# Sequence changes in a minibinder against a Pseudomonas adhesin

Target, a Pseudomonas adhesin: MKAVVFTILAFAAATASAETINITSELTRNGQLVSNFSAGVENGKQQNFRDVSFVEYVESATEKAGVVKPKRAKLETGFQMTLVPRITSTGDISYQVTASNTAVKGREKSRVGESVTDVPHTVSNSFTQTRIGKNGEPVDFPFGASGADDGYVLTIKGTHPQ

Starting binder: GLLDVSLTFPPRPDEERVIRIENSADDDDDNVYRLDVYRRDGQNVLDVYVRDASDPDAREVRVFSALIPADRPFTVTQDRDGTFTLQ

Here is the predicted structure of the unmutated complex.
């Protein structure tokens, strides 16, 4: 009768990997979907997301001997976030989120001689918040100015096997 | 860990847009993966980079590159052998 000791050692080798949370994230601006992604994220690990656009503008200009030499720059606009999802002891999902969005609100022109430059105006909205939802339940993170062009809702849904 | 990513909204033709997704190292794997989607020469490009987070001097290495559709969602999956596929 030698079989009993053999079984215990095999059981201990089966636990190796952290559980993956399947994340779906959507960003709406005034009810319109403007960004999304889905990814597997390990329980308690950080996931970074950026969805940005670049707007070129004339930052400055010089004139020498009748030649105008503009200096162009790029302005980054759009959304970014850091997400850390965690499975709670009840099987719910905790979402730790830091997020921001930058939008261009207007551009002024400035003229010096024959040179024209742009003066962009931006608004940034950000938050840091943790919320909890059930497995498979979407959770909303509204931010920005309610009822204005900068009204955003970030919606995050996570699923994990039980 | 494995990198499974899908995106619904690729960049439009006249848009200078960059989408970046980056994970973190986990307990079983010191590799940090970064996925970039952008436009180059009139096409949507997807690049995947990896970096060894245990080495502060490690440089990123591009391990996958593909052209992606402009008009539909796509998914990038890494299998257990480390091979990337685009669907």
């Amino acid at each position: 009768m030698k079989a009993v000791v053999f079984t215990i050692l095999a059981f201990a080798a089966a636990t190796a990997s952290a559980e993956t949370i399947n994340i779906t994230s959507e960003l709406t601006r005034n009810g319109q979907l403007v960004s999304n992604f889905s990814a597997g994220v390990e329980n308690g690990k950080q996931q970074n997301f950026r969805d940005v656009s670049f707007v070129e503008y004339v930052e400055s200009a010089t004139e020498k001997a009748g030649v105008v030499k503009p200096k162009r720059a790029k302005l980054e606009t759009g959304f970014q976030m850091t997400l850390v999802p965690r499975i709670t002891s009840t099987g719910d999902i905790s979402y730790q989120v830091t997020a921001s969005n930058t939008a261009v609100k207007g551009r002024e022109k400035s003229r010096v001689g024959e040179s024209v430059t742009d003066v962009p105006h931006t608004v940034s909205n950000s938050f840091t918040q943790t919320r909890i939802g059930k497995n498979g339940e979407p959770v909303d993170f509204p931010f920005g100015a309610s009822g204005a062009d900068d009204g955003y809702v970030l919606t995050i849904k996570g699923t994990h096997p039980q | 860990g494995l990198l499974d990513v899908s995106l619904t909204f690729p960049p439009r033709p006249d848009e200078e847009r960059v989408i970046r997704i980056e994970n973190s190292a986990d307990d079983d794997d010191d590799n940090v993966y970064r996925l970039d989607v952008y436009r180059r020469d009139g096409q949507n490009v997807l690049d995947v980079y990896v970096r060894d987070a245990s080495d502060p001097d490690a440089r990123e290495v591009r391990v996958f590159s593909a052209l992606i559709p402009a008009d539909r969602p796509f998914t990038v999956t890494q299998d257990r052998d480390g091979t990337f596929t685009l669907q």

The structures and binding effects described here, however plausible, were computed rather than measured.

1. The swaps S6E/E15L were made in the starting binder, the initial parent sequence. Predicted binding declined sharply, and both were dropped. Binder Ser6, in strand 1, had paired backbones with target Ser38, whereas Glu6 only grazed it, and binder Asp4 lost its bond to target Gly40. New packing of loop residue Leu15 against target Ser53 and Val55 apparently could not offset the weakened pairing.

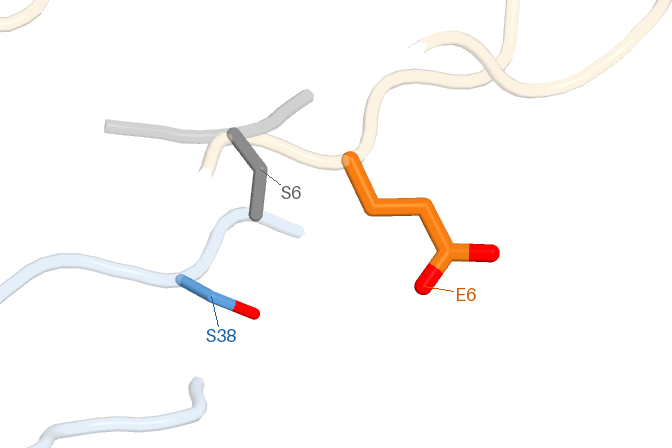
S6E beside target Ser38, with the old side chain gray, the new one orange and the target residue blue. The close-ups each come from a single predicted structure, whose polar contacts are dashed; only those that persist from model to model count as bonds in the text.

2. After I19E/E22I, the binder was predicted to hold the target far more loosely than the parent sequence, which was retained. In binder strand 2, Ile19 had rested against target Phe49 and Asp51, and the Glu22 backbone had bonded to target Gln47 and Asn48. The mutant could not be placed reliably, so repulsion between Glu19 and target Asp51 remained a conjecture.

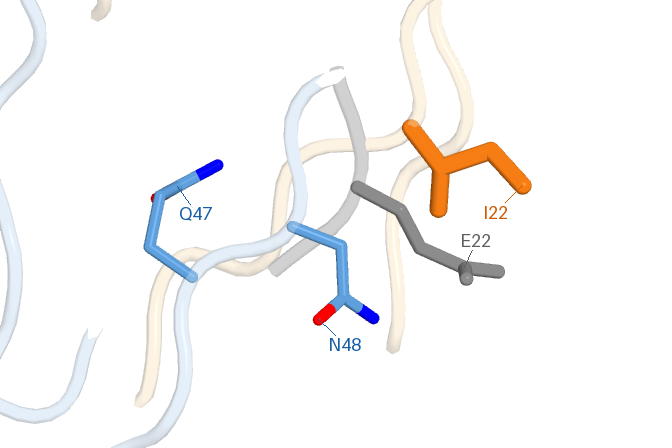
E22I with target Gln47 and Asn48, the mutant superimposed on the parent pose.

3. Predicted binding with S24P worsened, and serine was kept. Binder Ser24, in strand 2, had hydrogen-bonded to the backbone of target Gln46, whereas Pro24 merely lay against that residue. Proline lacks both an amide hydrogen and a hydroxyl, which probably explained the loss.

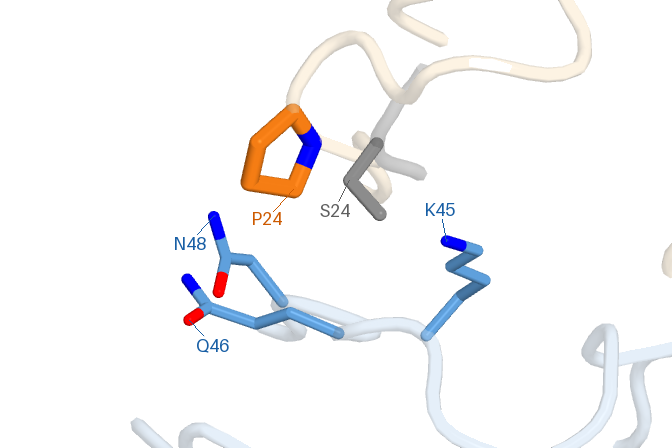
S24P with target Lys45, Gln46 and Asn48.

4. Carrying D4E/E16K, the binder was expected to bind less readily, and neither swap was adopted. Binder residue 4 switched backbone partners from target Gly40 to Ser38, suggesting that strand 1 had slipped. Binder loop residue Glu16 had paired with target Phe54 and formed a salt bridge with target Lys74. Lys16 did neither, plausibly because like charges repelled.

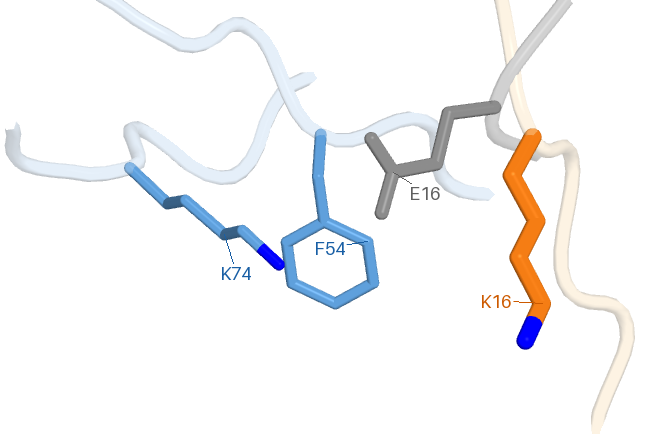
E16K with target Phe54 and Lys74.

5. The swaps D4S/I21S were introduced. The modelled outcome was a decline in binding, so the parent sequence stood. Binder Ser4 preserved the backbone bond to target Gly40. In binder strand 2, Ser21 gained a hydrogen bond to target Gln47 but gave up isoleucine's contact with target Phe37 and Phe49. Uncovering these aromatic rings seemed the likelier cause.

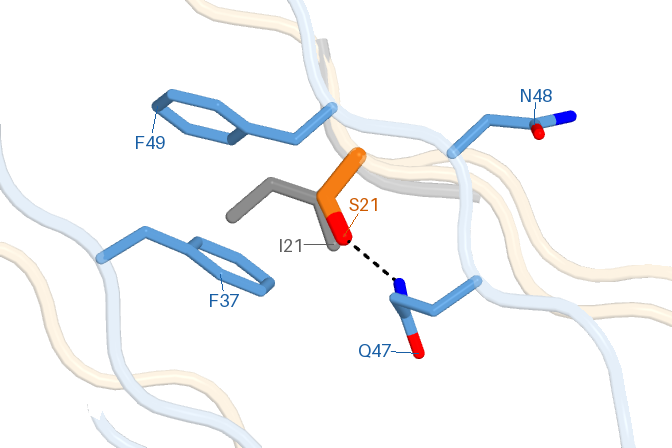
I21S with target Phe37, Gln47, Asn48 and Phe49.

6. After V5R/E22N, the computed hold on the target was looser, and the mutant was set aside. In binder strand 1, Arg5 met target Ala39 and bonded to Gln47, where valine had made little contact. Binder Asn22 kept the existing backbone bonds. However, binder Ile21 lost target Phe37, perhaps because the long, charged arginine disturbed the hydrophobic packing.

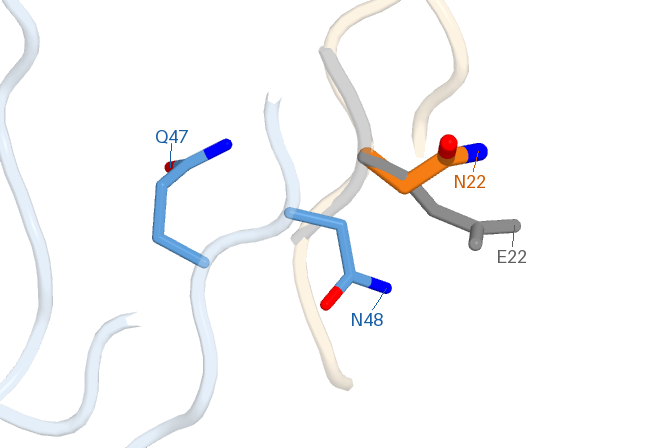
E22N with target Gln47 and Asn48.

7. Modelled binding with I19T worsened, and isoleucine stayed. Binder Thr19 still sat against target Phe49 and Asp51 and even added a hydrogen bond to the latter. Nonpolar coverage of the phenylalanine was apparently worth more than a polar bond that must compete with water.

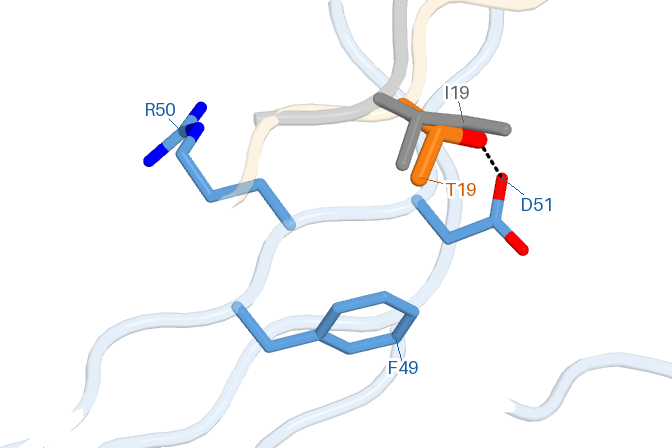
I19T with target Phe49, Arg50 and Asp51.

8. Carrying D26L, the binder was predicted to bind more readily and became the parent sequence. Binder loop residue Asp26 had lain near the like-charged target Glu42, whereas Leu26 settled against target Thr20 and Val41, probably trading repulsion for hydrophobic contact. Elsewhere, binder Arg12 gained a salt bridge to target Asp51, and several hydrogen bonds were gained or lost.

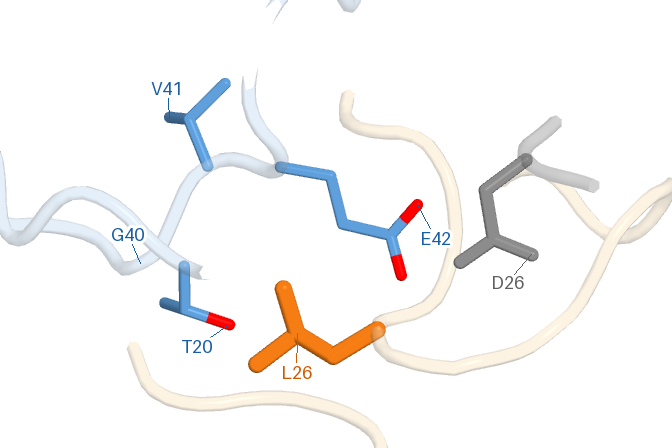
D26L with target Thr20, Gly40, Val41 and Glu42, the earlier binder superimposed on the mutant pose.

9. The swap S24G was made. Predicted binding fell steeply, and the swap was discarded. Binder Ser24 had by now only brushed target Lys45 and Gln46. Gly24 restored backbone pairing with Gln46, but binder Arg12 lost its salt bridge. Glycine's flexibility may have made the bound conformation costlier to adopt.

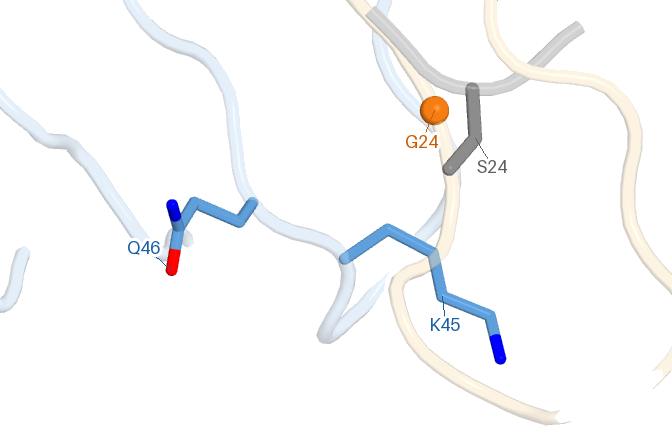
S24G with target Lys45 and Gln46.

10. After A25G, the binder was expected to hold on more loosely than the parent sequence, which was kept. Either residue at this binder loop position scarcely reached target Glu42, so local contacts did not explain the decline. The binder's Arg12 salt bridge again disappeared, and a more mobile loop may have contributed.

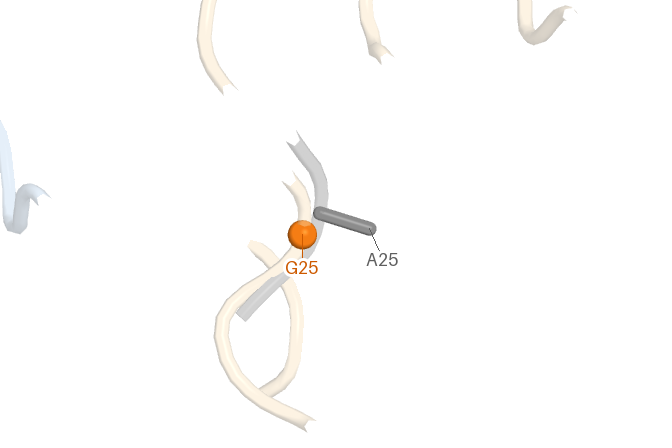
A25G, with no target residue near enough to be drawn.

11. Computed binding with D29E held about level, and the parent sequence was unchanged. Both acidic side chains only skimmed target Lys45 from the binder loop, consistent with an extra methylene mattering little there.

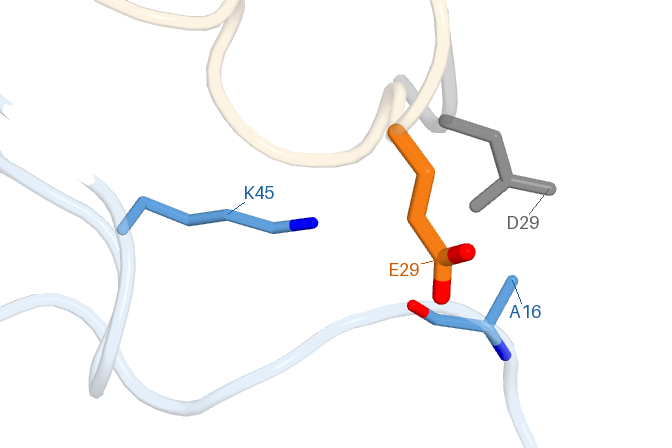
D29E with target Ala16 and Lys45.

12. Carrying R12L/I19D, the binder was predicted to bind far less readily and was not taken forward. Binder loop residue Arg12 had engaged the target's Val34 backbone and Asp51, while binder Ile19 had covered target Phe49 and Asp51. Neither replacement kept a stable contact, and the binder docked differently. Removing a positive charge and adding a negative one near target Asp51 could both have hurt.

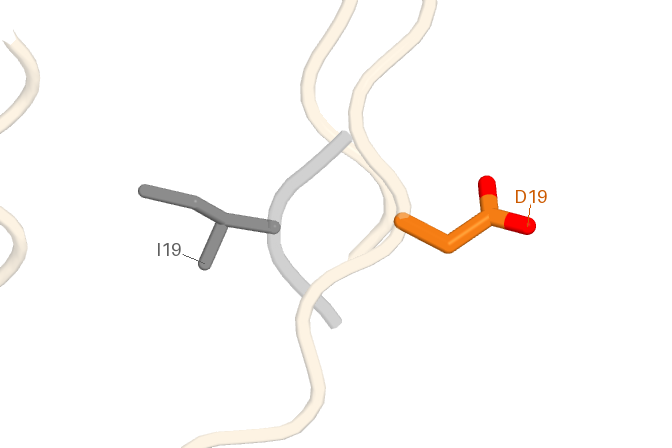
I19D, with the earlier binder superimposed on the mutant pose and no target residue near enough to be drawn.

13. The swaps D28G/F74V were introduced. Predicted binding improved, and this mutant became the parent sequence. Binder loop residue 28 only grazed target Glu42 before and after, and residue 74, in binder strand 6, had no lasting target contact. Binder Thr8 regained a hydrogen bond to target Asn36, and binder Ser24 met target Lys45. Removing an acid near Glu42 may have helped, but the contacts gave no clear explanation and neither swap was tested alone.

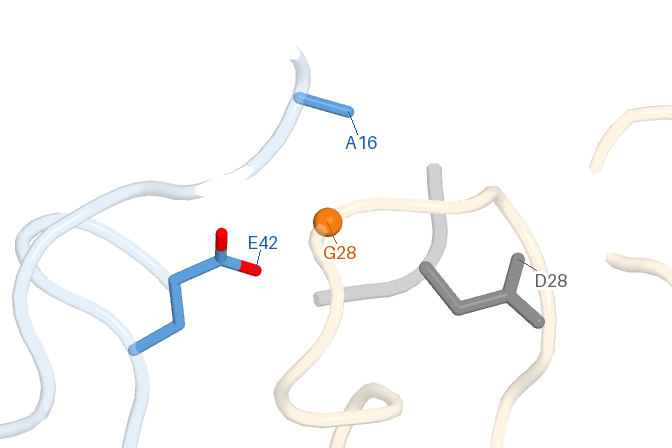
D28G with target Ala16 and Glu42.

14. After V5W/E22Q, the modelled grip was much looser, and both swaps were dropped. Binder Trp5 lay against target Phe37 and Ala39, while Gln22 kept backbone pairing with target Asn48 but lost the side-chain bond. Binder Arg12 lost its bonds to target Val34 and Asp51, and binder Glu15 its packing against target Ser53. The bulky indole may have shifted the binder.

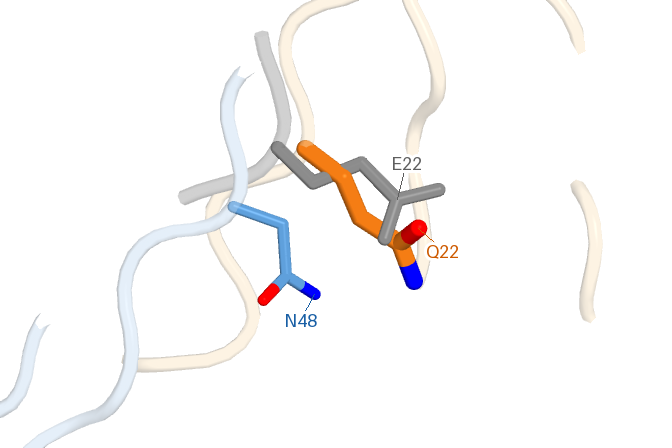
E22Q with target Asn48.

15. Predicted binding with L26F worsened greatly, and leucine was retained. Binder Phe26 touched target Thr20, Gly40 and Val41, as leucine had, yet the same Arg12 and Glu15 contacts vanished as in mutant 14. The larger, rigid ring possibly fitted this patch only at the expense of contacts elsewhere.

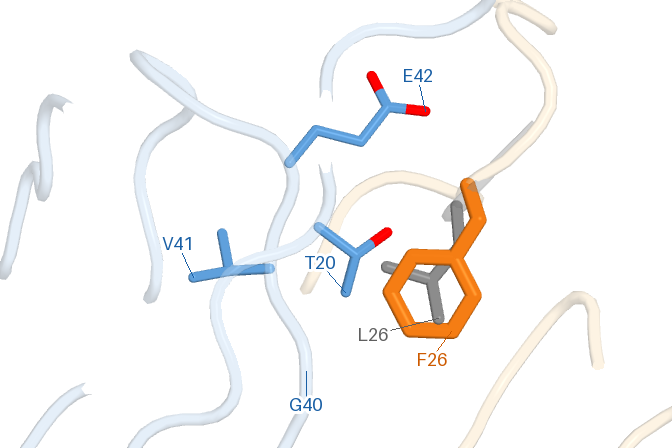
L26F with target Thr20, Gly40, Val41 and Glu42.

The best design carried D26L/D28G/F74V and was predicted to bind far better than the starting binder: GLLDVSLTFPPRPDEERVIRIENSALDGDDNVYRLDVYRRDGQNVLDVYVRDASDPDAREVRVFSALIPADRPVTVTQDRDGTFTLQ

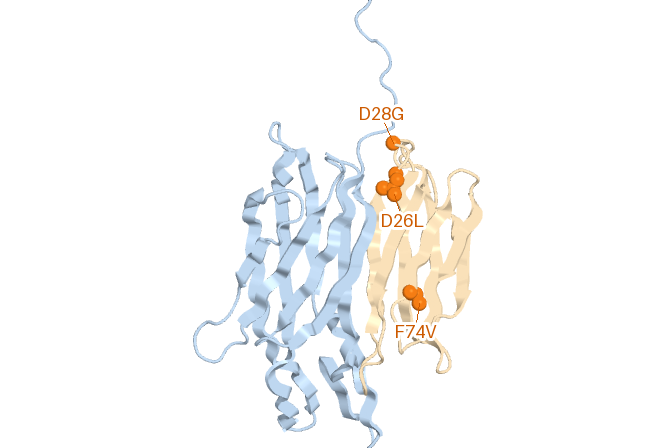
The final complex, with the target pale blue, the binder pale orange and side chains differing from the start as orange spheres.

Overall, the predictions favored a binder that paired backbones with two target strands: binder residues 4 and 6 with target Gly40 and Ser38, and binder residues 16, 18, 20 and 22 with target Phe54, Val52, Arg50 and Asn48. They favored hydrophobic side chains at binder positions 19 and 21, over target Phe49 and Phe37, and a medium-sized aliphatic one at 26, against target Thr20 and Val41. Complementary charges accompanied this packing, with binder Glu16 facing target Lys74 and binder Arg12 and Arg17 facing target Asp51. Every decline after D26L coincided with loss of the Arg12 salt bridge.

Single swaps argued against threonine at binder position 19, proline or glycine at 24, glycine at 25, and aspartate or phenylalanine at 26. Paired swaps argued, less certainly, against acids at 6 or 19, bulky residues at 5, lysine at 16 and serine at 21. An added hydrogen bond did not make up for lost hydrophobic coverage in the predicted binding.